The target was a nitroreductase family deazaflavin-dependent oxidoreductase from Actinomycetota.

Target sequence: MSKTITQNATPPTPIIDSPTDWVRKHINTYVATDGADGHNYKGVMSMLLTTQGRKTGAWNRSALFYGSDGDDVILIASNGGAPKHPLWYENLVQNAQVWVQVGSDKYWATAIVTDPQDPLSQHSRLWALMCEVWPAYNEYQVTADAVGRVIPLVILRRN

Starting minibinder sequence: VDENEELVRISREGIREIAALSFDSVDAAIAFISRFAEPEPDGSFRARLSPRSSSAPLFDLLSQRDPSSESVQALP

Co-folded model of the target and the binder:
Amino acid sequence: MSKTITQNATPPTPIIDSPTDWVRKHINTYVATDGADGHNYKGVMSMLLTTQGRKTGAWNRSALFYGSDGDDVILIASNGGAPKHPLWYENLVQNAQVWVQVGSDKYWATAIVTDPQDPLSQHSRLWALMCEVWPAYNEYQVTADAVGRVIPLVILRRN
Amino acid sequence: VDENEELVRISREGIREIAALSFDSVDAAIAFISRFAEPEPDGSFRARLSPRSSSAPLFDLLSQRDPSSESVQALP
């Protein structure tokens, strides 16, 4: 219930941008141009995700590649196939209310994690959708399987 | 310089942060980074990264980092 009552036009404050130099520059350009520059990043569609750090309470913003399923934004927590999930994923598991920017479109969303063991969760279909966006995701899952990590898939649904 | 590449430097402190957040050890992080990046005498790494090349896994890993309480901001 309370997960949806944030003012959709009011972003969280303060926002801390990614420590990775080119990602921070990408975010800066994306924000400064309201998505006109940066939405297409090196041939792949990119969005800005802002999640709340559980321990710090700070809002952390990242630039991520995404897929679309109707009005939903689809993310894969690939983390390059590394053994641990990316921190933005851990954040949204603890607080599913996230701030989203896709191009000039900015809104609060609820993050929904799919269950690959549940055929009703849409995981398999959405995974295939994401592999059309970036085929390397299948290779990352092979790497993650070797270390026992199931790569999460996240649906961002506009509130 | 290819417009689709990022020329990056991963400092020693950056390696430790990556290891703490994404790997089970510093050695595991170095092994991963070394597949895509070249070591420097000072213990840092340099790479040419692109989301559409063989460096995509390191590009993806670094792109998904969030700030930490002890973040090293400069990957020079």

No experiment stands behind the structures or binding outcomes given here; all are predictions.

Against the starting design, which served as the first parent, p.Pro67Tyr was predicted to win on binding. Pro67, in a binder loop, had rested against target Pro19, whereas Tyr67 hydrogen-bonded through its backbone to target Thr20. Proline has no amide hydrogen and restricts the main chain, so the gain may have owed more to freeing the backbone than to adding an aromatic ring. Among other adjustments, binder Arg35 gained a salt bridge with target Glu139, and binder Gln64 exchanged a hydrogen bond to target Trp88 for one to the backbone of target Ile76. The change was carried forward.

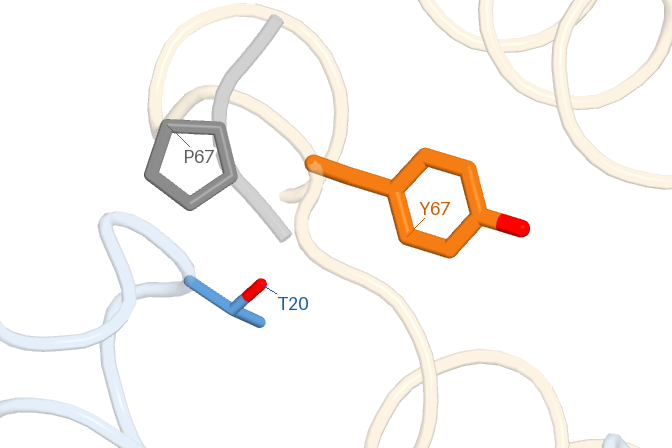
The p.Pro67Tyr change beside target Thr20, with the old binder laid onto the new pose; in close-ups the old side chain is gray, the new one orange and target residues blue. Each close-up shows one of several predicted models, with close polar atoms joined by dashes; the discussion ignores those that don't recur across predictions.

For binding to the target, p.Glu6Val was predicted to be strongly detrimental. Glu6, on the binder's first strand, had packed against target Trp22 and Lys42, formed a salt bridge with that lysine and hydrogen-bonded to target Tyr41. The mutant could not be placed reliably on the target. A short, uncharged valine can make neither polar interaction, which probably explained the loss, and the parent was retained.

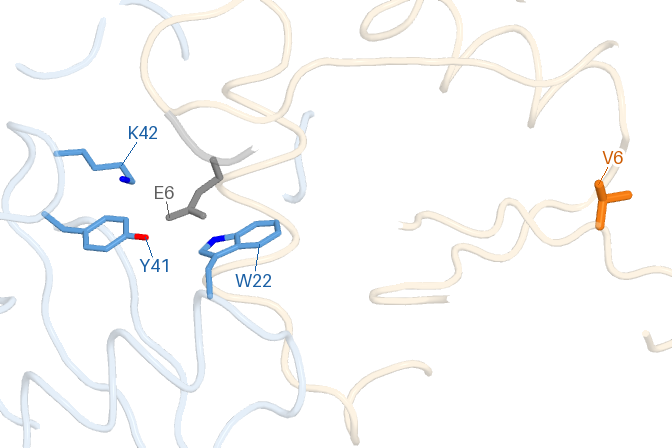
The p.Glu6Val mutant laid onto the parent's pose, with target Trp22, Tyr41 and Lys42.

When p.Leu62Glu was introduced, the modelled complex was much weaker. Position 62, in the binder's third helix, still touched target Trp22, but the binder shifted: its Glu6 and Val8 came away from that tryptophan, and its Ala20 lost a backbone hydrogen bond to target Lys84. A carboxylate was presumably a poor substitute for leucine in the nonpolar packing around the indole ring. Leucine was kept.

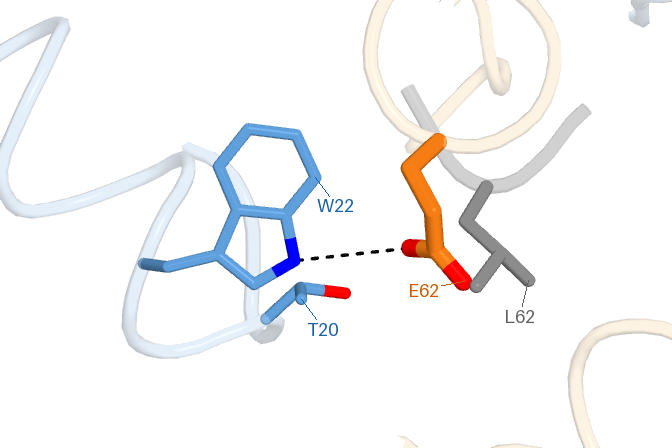
The p.Leu62Glu change with target Thr20 and Trp22.

After p.Ser22Val, predicted binding was reduced. Ser22, in the binder's first helix, had hydrogen-bonded to target Asn79 and shared a backbone hydrogen bond with target Lys84. Valine made neither bond and lay against target Ala82 instead, while the bond from binder Ala20 to target Lys84 also disappeared. The site appeared to suit a small hydroxyl better than a branched hydrocarbon, and the change was dropped.

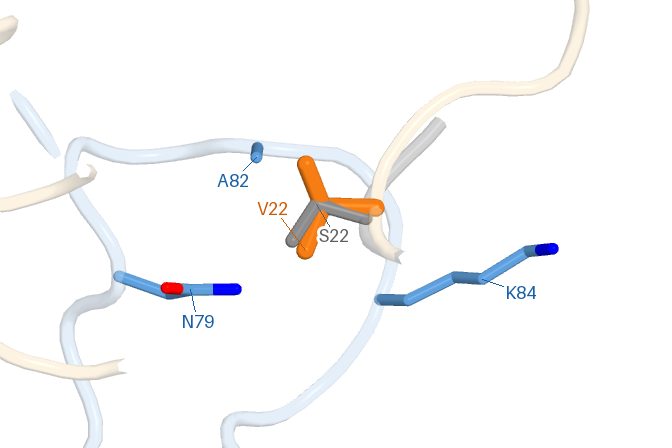
The p.Ser22Val change with target Asn79, Ala82 and Lys84.

Predicted affinity for the p.Arg65Gly mutant went up. In the parent, this binder loop arginine had formed a salt bridge with target Glu90, packed against target Leu87 and hydrogen-bonded to the backbone of target His85. Glycine held no persistent contact in this model, so the local interactions did not explain the gain. Its flexibility may have helped the neighbouring binder Gln64, which recovered its hydrogen bond to target Trp88 while losing one to the backbone of target Ser78. This mutant became the parent.

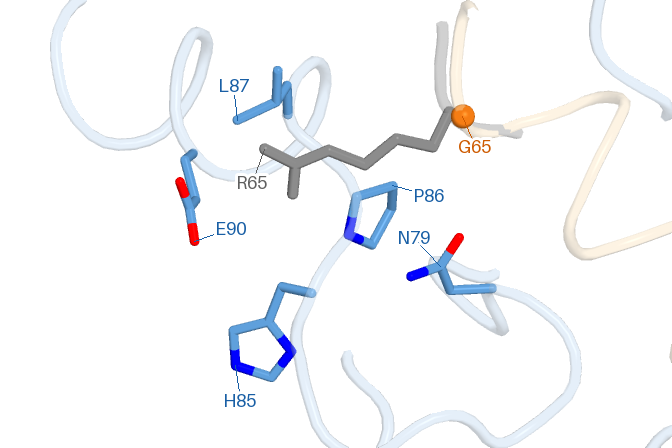
The p.Arg65Gly change with target Asn79, His85, Pro86, Leu87 and Glu90.

The computed interaction between the target and the p.Ser69Gly mutant was essentially unaffected. Serine and glycine alike only grazed target Pro19 and Asp21 from this binder loop, suggesting that the hydroxyl contributed little. The parent kept its serine.

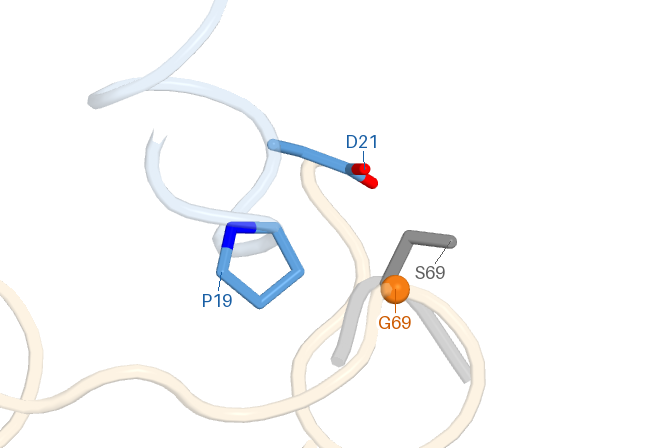
The p.Ser69Gly change with target Pro19 and Asp21.

Against the parent, p.Leu61Arg was predicted to lose heavily on binding. Leu61, in the binder's third helix, had packed against target Asn79, and with arginine there the modelling settled on no dependable arrangement of the complex. The longer, charged side chain may have been unable to fit the space that leucine filled. The change was not retained.

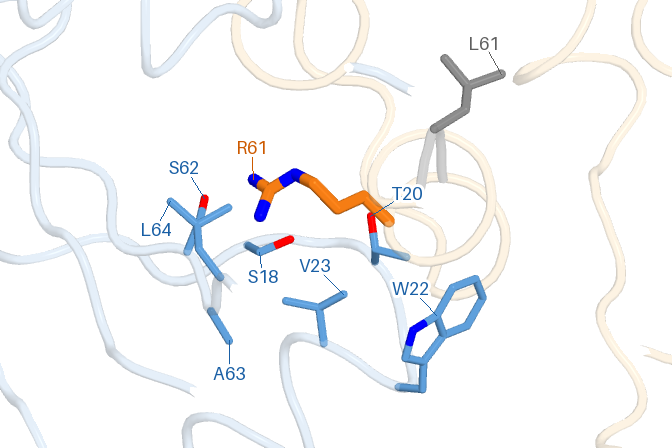
The p.Leu61Arg mutant laid onto the parent's pose, with target residues including Thr20, Trp22, Val23 and Leu64.

For binding to the target, p.Pro57Ala was predicted to be beneficial. Pro57, in the binder's third helix, had leaned on target Tyr140. Alanine preserved that packing and added a backbone hydrogen bond to the same tyrosine. Removing the proline ring plausibly let the main chain adopt a better bonding geometry, and alanine is well suited to a helix. The change joined those at positions 65 and 67 in the parent.

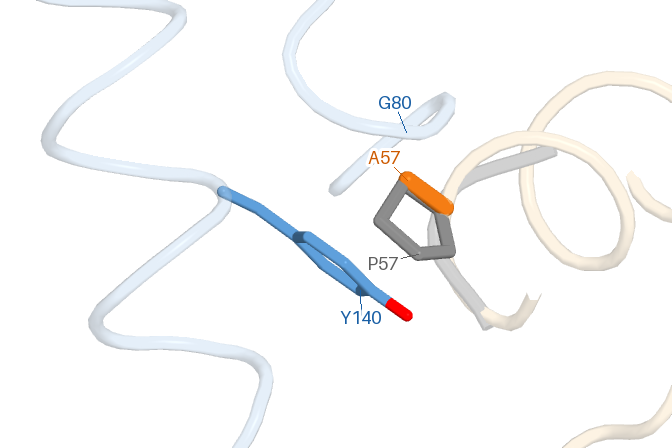
The p.Pro57Ala change with target Gly80 and Tyr140.

When p.Ala74Ser was introduced, the modelled complex was about as tight as before. On the binder's fourth strand, serine maintained alanine's contact with target Asp21 and added a backbone hydrogen bond to it. That bond brought no evident advantage, perhaps because it merely replaced bonds to water, and the parent stayed as it was.

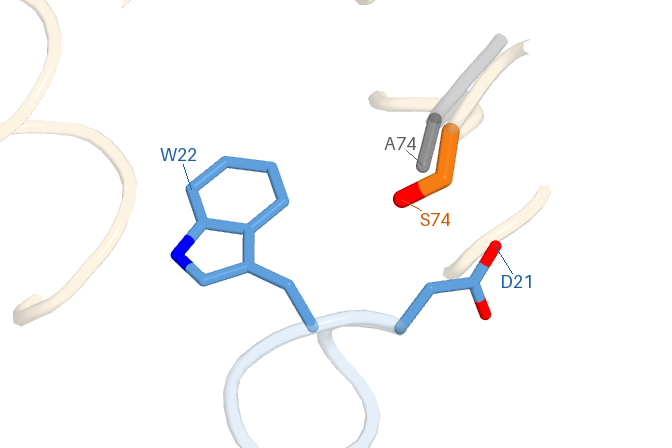
The p.Ala74Ser change with target Asp21 and Trp22.

After p.Asp24Trp, predicted binding was sharply reduced. Asp24, in a binder loop, had only brushed target Pro83 and Lys84. Tryptophan settled against target Ala82 and Pro83, but binder Phe23 lost its packing with both and contacted target Lys84 instead, while binder Ser22 lost its hydrogen bond to target Asn79. The bulky indole seemed to have gained its contacts by displacing better-placed neighbours. The change was discarded.

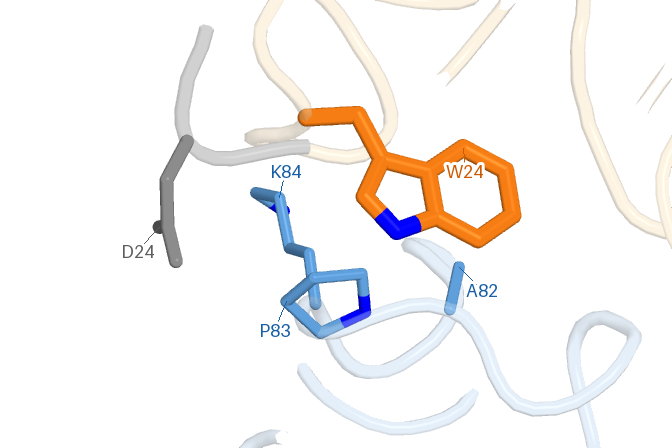
The p.Asp24Trp change with target Ala82, Pro83 and Lys84.

Predicted affinity for the p.Ala57Gly mutant stayed about the same. Glycine gave up alanine's packing and backbone hydrogen bond with target Tyr140, making only glancing contact with that residue and target Gly80. Since glycine nevertheless matched alanine, the earlier gain at this helical position probably reflected the removal of proline more than the added bond. Alanine remained in the parent.

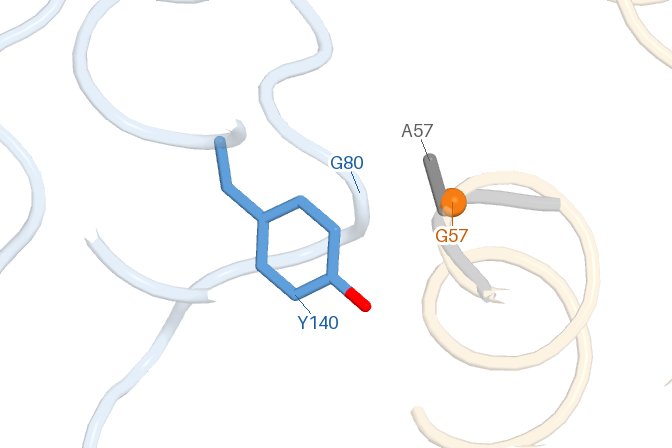
The p.Ala57Gly change with target Gly80 and Tyr140.

The computed interaction between the target and the p.Phe23Pro mutant suffered severely. From the loop after the binder's first helix, Phe23 had covered target Ala82 and Pro83 and made a backbone hydrogen bond to target Lys84. No trustworthy placement emerged for the mutant. Proline both removes the aromatic surface and constrains the backbone, and either effect could have been responsible. Phenylalanine was retained.

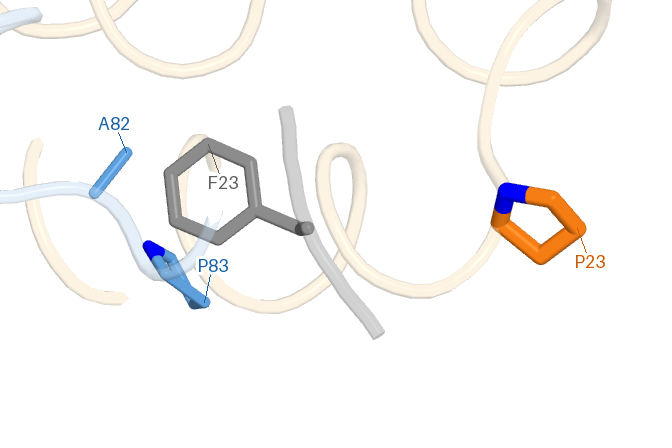
The p.Phe23Pro mutant laid onto the parent's pose, with target Ala82 and Pro83.

Against the parent, p.Asp24Asn was predicted to tie on binding. Like aspartate, asparagine stayed at the fringe of target Pro83 and Lys84. The negative charge in this binder loop therefore seemed dispensable, which pointed to bulk as the likely problem with tryptophan. The change was not carried forward.

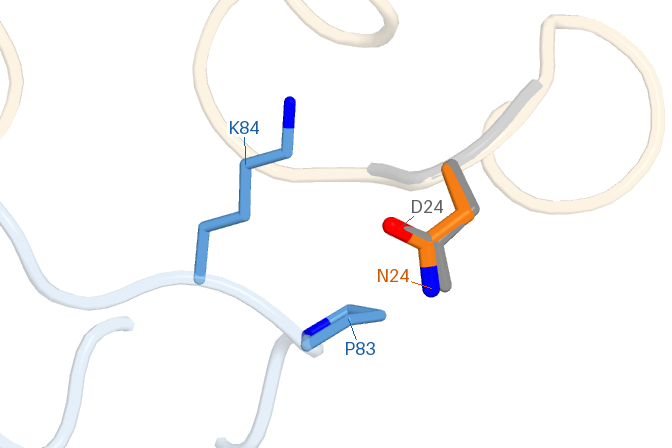
The p.Asp24Asn change with target Pro83 and Lys84.

For binding to the target, p.Leu61Gln was predicted to be highly detrimental. Whereas binder Leu61 had sat against target Asn79, the glutamine mutant could not be positioned with any certainty. Glutamine is neutral and closer to leucine in size, so charge and length alone could not account for both results at this position. A need for a nonpolar side chain, either at the interface or to support the third helix, was the simpler inference. Leucine again stayed.

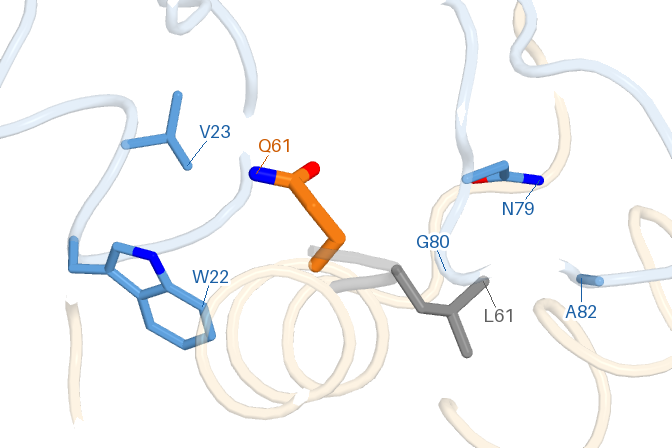
The p.Leu61Gln mutant laid onto the parent's pose, with target Trp22, Val23, Asn79, Gly80 and Ala82.

When p.Arg52Tyr was introduced, the predicted strength of the complex was little different. Arg52, in a binder loop, had hydrogen-bonded to the backbone of target Gly43 and lain against target Trp134. Tyrosine kept both interactions, bonded to the backbone of target Lys42 and packed against target Lys42 and Val44. These extra contacts did not translate into an advantage, for reasons the model left unclear, and arginine was kept.

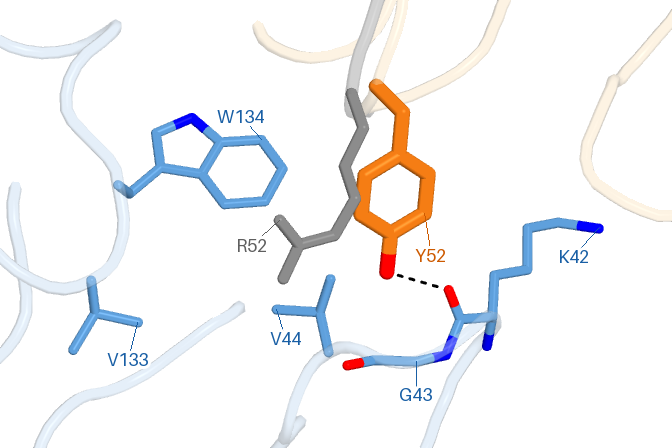
The p.Arg52Tyr change with target Lys42, Gly43, Val44, Val133 and Trp134.

After p.Phe23Asp, predicted binding was greatly reduced. Aspartate found no lasting contact to replace those of phenylalanine with target Ala82, Pro83 and Lys84. The binder moved, and its Ser22 lost the hydrogen bonds to target Asn79 and Lys84. Together with the proline result, this suggested that the aromatic ring held the binder loop on a nonpolar patch and thereby positioned the adjacent serine. The parent was left unchanged.

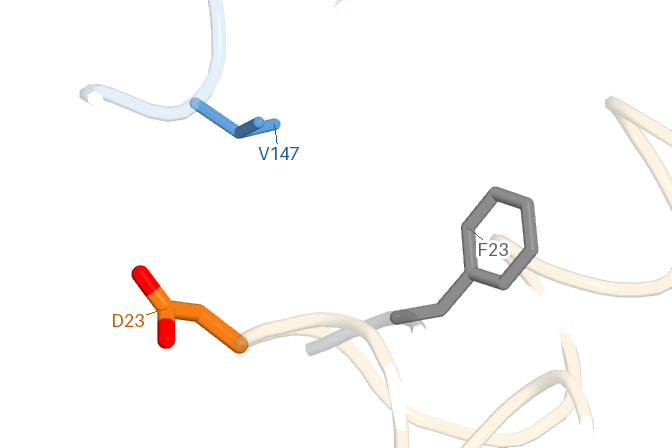
The p.Phe23Asp change with target Val147, the old binder laid onto the new pose.

Predicted affinity for the p.Phe32Tyr mutant remained roughly level. In the binder's second helix, either ring rested on target Gly80, and tyrosine added a hydrogen bond to that residue's backbone. The cost of stripping water from the hydroxyl may have offset the new bond, and the change was not adopted.

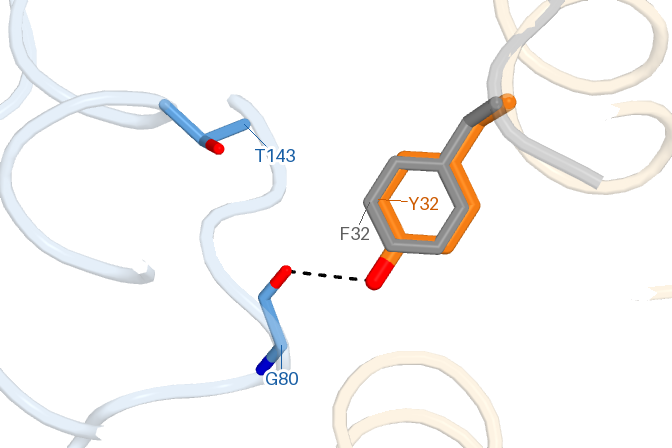
The p.Phe32Tyr change with target Gly80 and Thr143.

The best design of the series was p.Pro57Ala + p.Arg65Gly + p.Pro67Tyr. It was predicted to bind far better than the starting design, and its interface was modelled with confidence.

Final minibinder sequence: VDENEELVRISREGIREIAALSFDSVDAAIAFISRFAEPEPDGSFRARLSPRSSSAALFDLLSQGDYSSESVQALP

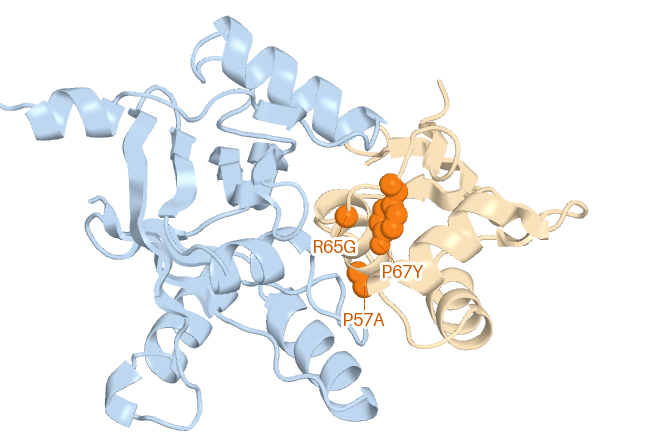
The whole final complex, with the target pale blue, the binder pale orange and the side chains that differ from the start shown as orange spheres.

Taken together, the predictions favored a binder that surrounded target Trp22 with largely nonpolar side chains, supplied here by Val8, Phe59, Leu62 and Val72, and that placed a glutamate at position 6 to pair with target Lys42. Along the target loop from Ser78 to Lys84, they favored a small hydrogen-bonding residue at binder position 22, an aromatic ring at 23 and a nonpolar leucine at 61. Binder Asp60 and Gln64 also hydrogen-bonded to this loop, and binder Pro51 packed against target Lys42, Phe65 and Trp134, although none of these binder residues was varied. Elsewhere in the binder, the preference seemed to be for backbone freedom: alanine or glycine at 57 near target Tyr140, glycine at 65, and at 67 a residue such as tyrosine whose main chain could bond to target Thr20.

The predictions disfavored valine at binder positions 6 and 22, charged or polar replacements for Phe23, Leu61 and Leu62, proline at 23, 57 and 67, and a bulky residue at 24. Additional hydrogen bonds from positions 32, 52 and 74 were tolerated but brought no predicted gain. The favored designs thus preserved the nonpolar packing and the polar contacts of binder Glu6 and Ser22, while leaving the backbone around the third helix room to adjust to the target.